A lone tryptophan sits among hydrophobic and acidic side chains on a helix of our target, a RESA N-terminal domain-containing protein from Plasmodium. The starting binder is a 74-residue miniprotein with two helices. Every structure and binding effect described here is computed, not measured.

Target: MHFRIKDVNRNSQKNYSSMTSEERLNLRKRIIQDALTFAYNISYSNFSNYQYFSPMYASSTEELKKLEILMKKIKLDNSKKEQMIKLARQNISPYYFPFSNMYSEGELKYFEKCIVPYVKAQEKVEQIHKDLFSAYQNYVIYNNIYELWTEELESLDKSILFDAYRNKVKVQK

Starting binder: MKFDFEKFEKQRKKFEKQREKLREVLRELLEELLDDAEGINPDDESGDKEYYELIKYMFRQFSEYIKDNFLFRF

This is the structural model for those sequences.
Amino acid sequence: MHFRIKDVNRNSQKNYSSMTSEERLNLRKRIIQDALTFAYNISYSNFSNYQYFSPMYASSTEELKKLEILMKKIKLDNSKKEQMIKLARQNISPYYFPFSNMYSEGELKYFEKCIVPYVKAQEKVEQIHKDLFSAYQNYVIYNNIYELWTEELESLDKSILFDAYRNKVKVQK
Amino acid sequence: MKFDFEKFEKQRKKFEKQREKLREVLRELLEELLDDAEGINPDDESGDKEYYELIKYMFRQFSEYIKDNFLFRF
């Protein structure tokens, strides 16, 4: 598979000199080192995000557990709980017609005090989980990318050393 | 909703199986990049900007190729 690097817009008209073999080798090493810096910075940023989200995930799941316990204690039958949860997820208020006729005033207080916080806690846990998963996944991927570029740098350094040895043997004969 | 580390072990094993192929792709990309970078002097102000944009583009393209092949969806 070939990448389309040729699509990069270049405004330079500098074809006045070609690179020597030494210049091409130096540029190759510089490219690899810059790629390592890119990979390291992105991997580090994602690991930092993972560390940031990890305690937030623990805290948000604990808050959700408390609200799950509260949801079991409120005097609202399960069909009304399910309906109010659906309304909260859709940002629909049960205080207005036609829903206001379906609930007592005491039941409507449960919506604001219990149902809405419960739904928001669920959504918060879900979002933090997505952010945590994305951060860790990107951390792992960019570590793997870093390793590939590290191996290429090591391979390049080995080939330079091998060529220097071979040329030394050739000259002595 | 548990955080499933086993998905990342599966991803790592898939990456290891394809490591040599990915090294070949990297080497092909690097040779094309060197050919396209001929005549850019990165120590010159104009050349430094052109070089940096080319390397950023290359790194993004290679990284997206890997991500498209190895990322798990939530």

That tryptophan is the target's W149. Mutations always refer to the binder, and each design is built on, and compared with, the best design so far.

## Position 15

What does F15→L do in the first helix?

Result: The predicted effect is neutral. Phenylalanine touches target N144 and L148, while the smaller leucine reaches only N144, so the ring seems dispensable. The mutation is not kept.

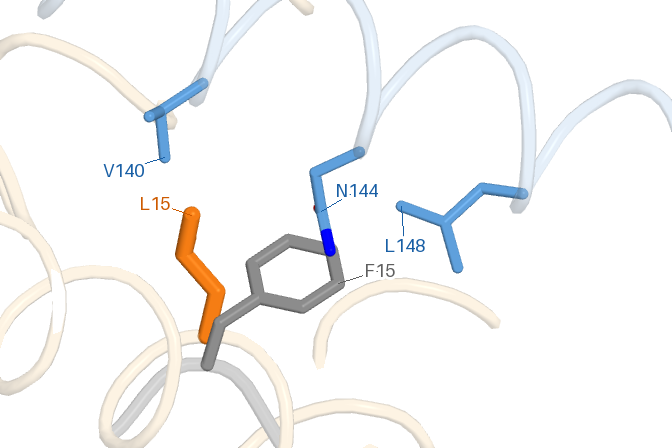
F15→L beside target V140, N144 and L148, with the old side chain gray, the new one orange and target residues blue. Each close-up shows one of several predicted models, with close polar atoms joined by dashes; the text follows the consensus of the predictions, so the two can differ.

## Positions 23, 36 and 50

How do R23→W, D36→E and E50→G fare together?

Result: Computed binding stays level, and none is kept. Tryptophan trades a salt bridge with target E151 for a hydrogen bond to N144 and packing against L148 and E151. Position 36 loses its hold on target I5 and R10, and glycine removes a salt bridge to R10. The binder shifts, and gains may offset losses.

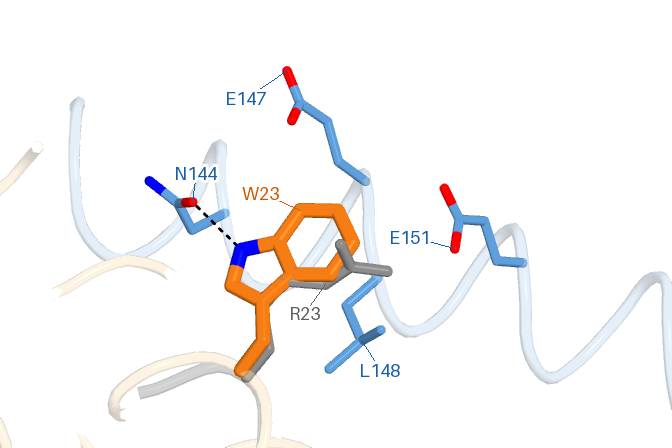
R23→W near target N144, E147, L148 and E151, with the old binder overlaid on the new pose.

## Position 22

What happens with L22→Y in the first helix?

Result: Predicted affinity is about the same. Both side chains rest against target L148, and the ring and hydroxyl find no new partner. Leucine stays.

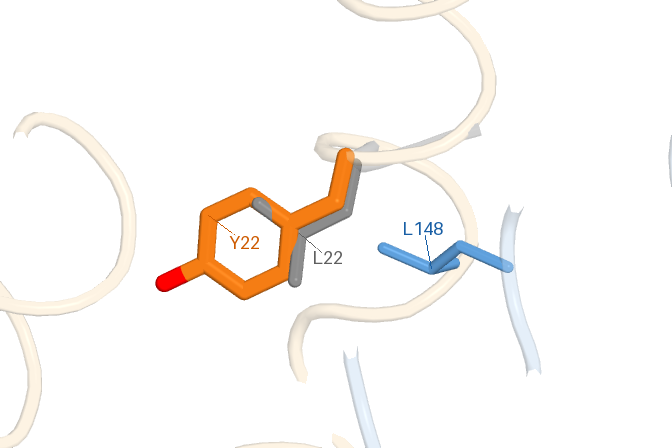
L22→Y next to target L148.

## Position 57

What about Y57→F in the second helix?

Result: This is predicted to be neutral. Tyrosine hydrogen bonds to the backbone of target R4 and touches V8. Phenylalanine, lacking the hydroxyl, makes no lasting contact, which suggests those interactions add little. It is not adopted.

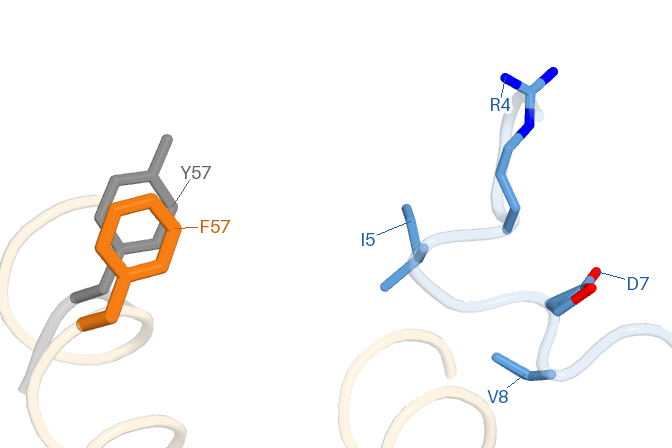
Y57→F near target R4, I5, D7 and V8.

## Position 2

How does K2→I play out at the N-terminus?

Result: Computed binding hardly moves. Lysine only grazes the target, whereas isoleucine nestles against target Y57 and L132 and makes a backbone hydrogen bond to H129. The binder's M1 loses its contacts with Y57 and H129, so this looks like an exchange. Lysine stays.

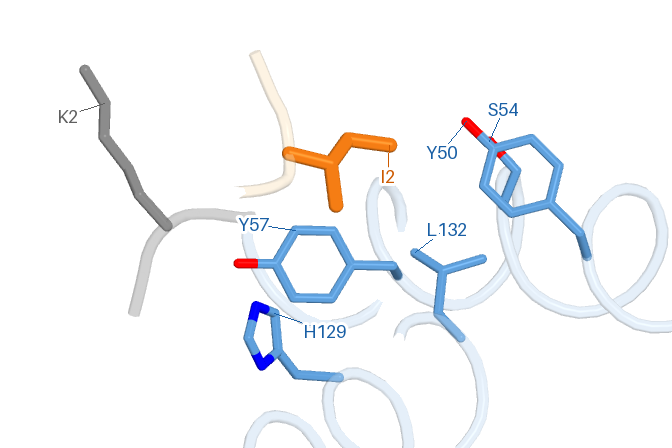
K2→I among target Y50, S54, Y57, H129 and L132, with the old binder overlaid on the new pose.

## Positions 26, 29 and 62

What comes of combining L26→M, L29→Q and F62→I?

Result: The predicted effect is neutral, and the set is dropped. Methionine keeps target L148 and W149 and swaps E152 for I145. Glutamine lets go of target F3, and isoleucine moves from target F3, L148 and W149 to I145. This greasy patch seems to tolerate some repacking.

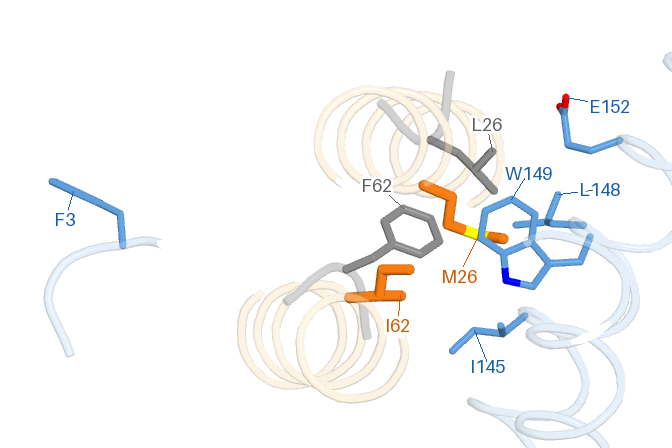
L26→M and F62→I around target F3, I145, L148, W149 and E152.

## Position 34

What does L34→F do late in the first helix?

Result: Computed binding goes down sharply. Leucine fits among target R24, L27, R28 and I31. Phenylalanine loses the first two and picks up I32, and the binder shifts. The rigid ring probably suits this space poorly, and leucine stays.

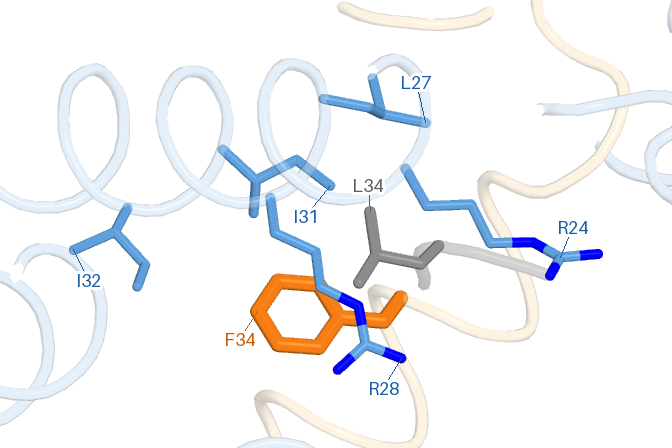
L34→F among target R24, L27, R28, I31 and I32.

## Position 29

And L29→W, in the same helix?

Result: Predicted affinity decreases. Tryptophan keeps leucine's contact with target F3 and adds W149, but the binder's F3 and F5 both lose target Y136. Since glutamine was tolerated here in combination, bulk is the likelier problem. The mutation is discarded.

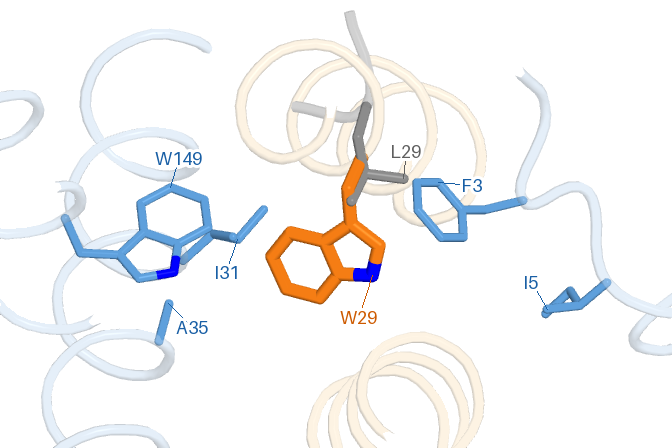
L29→W near target F3, I5, I31, A35 and W149.

## Position 33

What is the effect of L33→E in the first helix?

Result: Computed binding goes up, making this the best design so far. Leucine touches target I31, while glutamate has no stable partner. The binder settles differently, with its M1 against target Y57 and L132 and its F3 against Y50. Local contacts do not explain the gain, though the new pose may contribute.

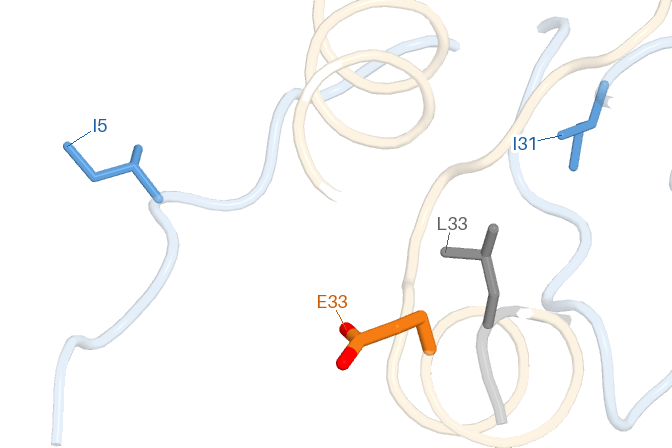
L33→E near target I5 and I31.

## Positions 71, 72 and 74

How does the C-terminal tail respond to L71→A, F72→I and F74→I?

Result: The predicted effect is positive, and all three join E33 in the best design so far. Alanine largely withdraws from target Q137 and I141. The isoleucine at 72 retains target F133 and the backbone hydrogen bond to Q137, and the one at 74 retains H129, K130 and F133.

Elsewhere, the binder's F5 gains target Y50 and Y136, and its R19 hydrogen bonds to N144. A slimmer tail may help the binder settle, but no single mutation can take the credit.

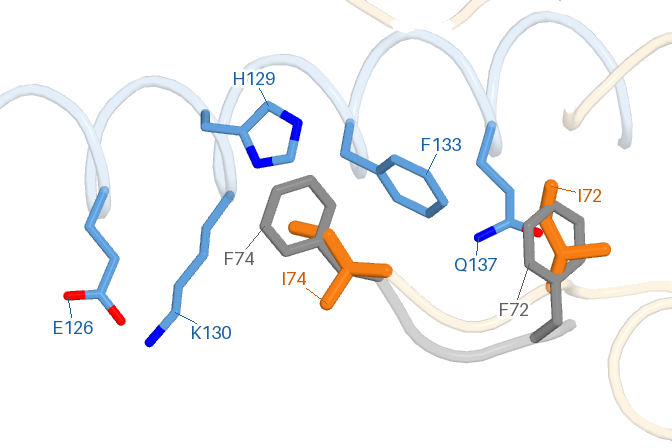
F72→I and F74→I near target E126, H129, K130, F133 and Q137.

## Positions 26, 27 and 51

What follows from L26→F, R27→T and Y51→Q?

Result: Predicted affinity decreases steeply, and the set is rejected. Phenylalanine loses target L148 and only brushes W149. Threonine gives up a salt bridge to target E152 and a hydrogen bond to S155.

Glutamine loses everything tyrosine offered: packing against target L27, R30 and I31, and hydrogen bonds to D34 and the backbone of R30 and I31. That is a plausible cause, though the effects cannot be separated.

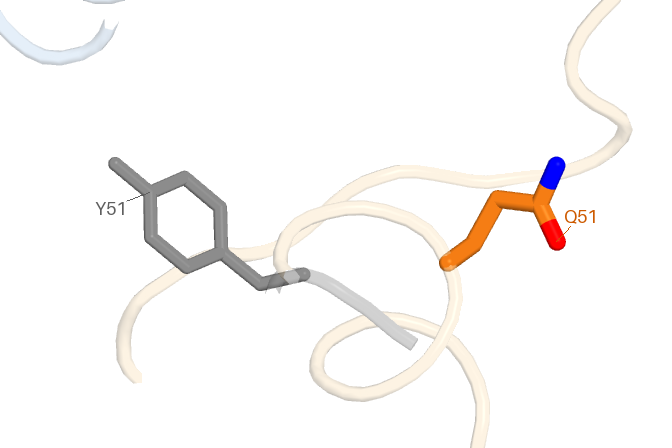
Y51→Q, with the old binder overlaid on the new pose.

## Position 67

What does the charge reversal K67→E do in the second helix?

Result: Computed binding is essentially unchanged. Both residues hydrogen bond to target Y142, and the packing moves from I141 to Y142. Charge seems to matter little beside these uncharged partners. Lysine stays.

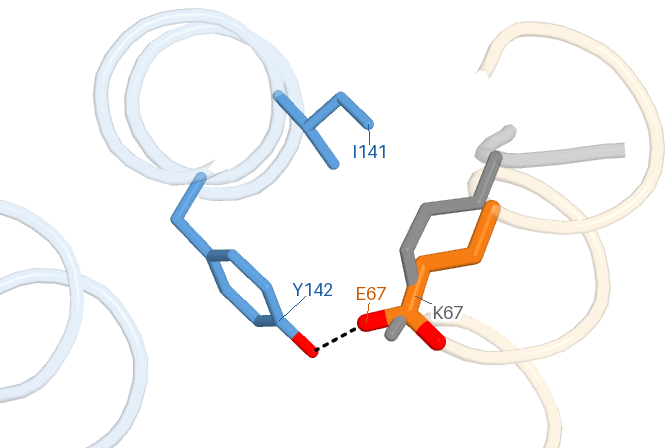
K67→E beside target I141 and Y142.

## Positions 5, 22 and 63

How do F5→V, L22→M and S63→I perform as a set?

Result: They are predicted to be strongly deleterious and are not kept. Valine loses phenylalanine's contacts with target Y50 and Y136. Methionine still touches target L148, and isoleucine adds I145 to serine's contact with Y142. The lost aromatic packing is a natural suspect, but crowding at 63 could also matter.

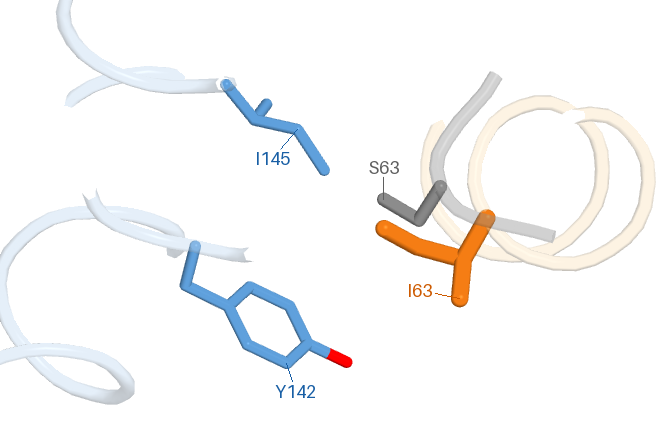
S63→I beside target Y142 and I145.

## Positions 2, 15 and 19

What about K2→V, F15→H and R19→A?

Result: Computed binding goes down drastically, and the binder's placement becomes too uncertain to read new contacts. Beforehand, K2 only skims target Y57 and F15 touches N144. R19 forms salt bridges with target E147 and E151, hydrogen bonds to N144 and lies against L148.

Positions 2 and 15 each tolerated another substitution, so losing arginine is the likeliest cause, though it is not tested alone. None is kept.

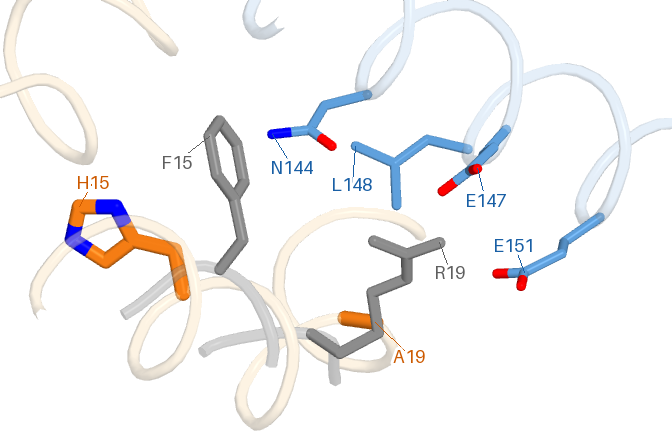
R19→A and F15→H near target N144, E147, L148 and E151.

## Positions 26, 38 and 48

What do L26→V, E38→K and D48→N do together?

Result: Predicted affinity holds steady, and the set is left behind. Valine keeps target W149 and trades L148 for E152. In the connecting loop, position 38 moves from target N15 to Y16, bringing a positive charge near R24, while position 48 remains peripheral. With methionine also tolerated, position 26 appears to accept various nonaromatic hydrophobes.

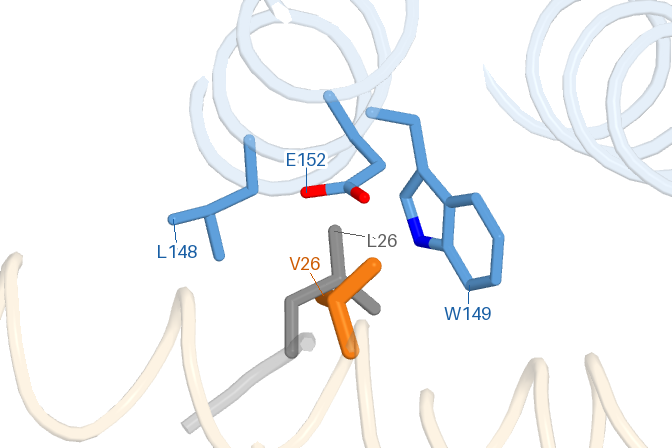
L26→V near target L148, W149 and E152.

## Position 55

How does I55→L fare in the second helix?

Result: The swap is predicted to be neutral. Both isomers touch target I31, A35 and F38, and leucine also reaches D34. Either shape seems to suit this mostly nonpolar surface, and isoleucine stays.

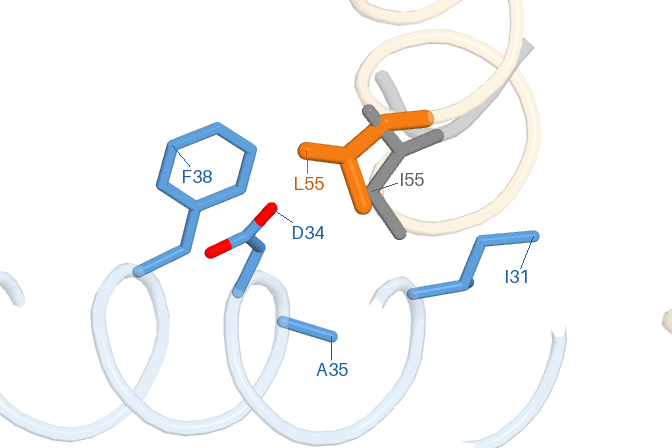
I55→L against target I31, D34, A35 and F38.

## What the target wants

The best design overall carries L33→E, L71→A, F72→I and F74→I. Its computed binding is far better than at the start, and its interface is modelled with confidence.

Final binder: MKFDFEKFEKQRKKFEKQREKLREVLRELLEEELDDAEGINPDDESGDKEYYELIKYMFRQFSEYIKDNFAIRI

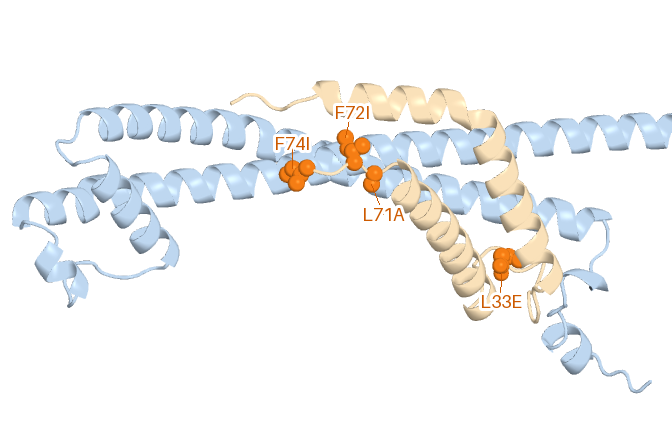
The final complex, with the target pale blue, the binder pale orange and the mutated side chains as orange spheres.

The predictions favor hydrophobic coverage around target W149 and L148, supplied by binder L22, L26, L30, F59 and F62. F59 and I55 also cover target A35 and F38. At one end, binder F3, F5 and F8 meet target Y136 and its neighbors, while a slim aliphatic tail lies along F133. Of these, F3, F8, L30 and F59 are never mutated, so their case rests on modelled contacts.

Among polar interactions, the predictions favor arginines at binder 19, 23 and 27 facing target E147, E151 and E152, although 23 appears replaceable. They also favor tyrosine at 51, which both packs and hydrogen bonds near target I31 and D34, and glutamate over leucine at 33.

They disfavor phenylalanine at 34 and tryptophan at 29. Removing F5, R19 or Y51, or putting a ring at 26, also looks risky, though that evidence comes only from combined mutations.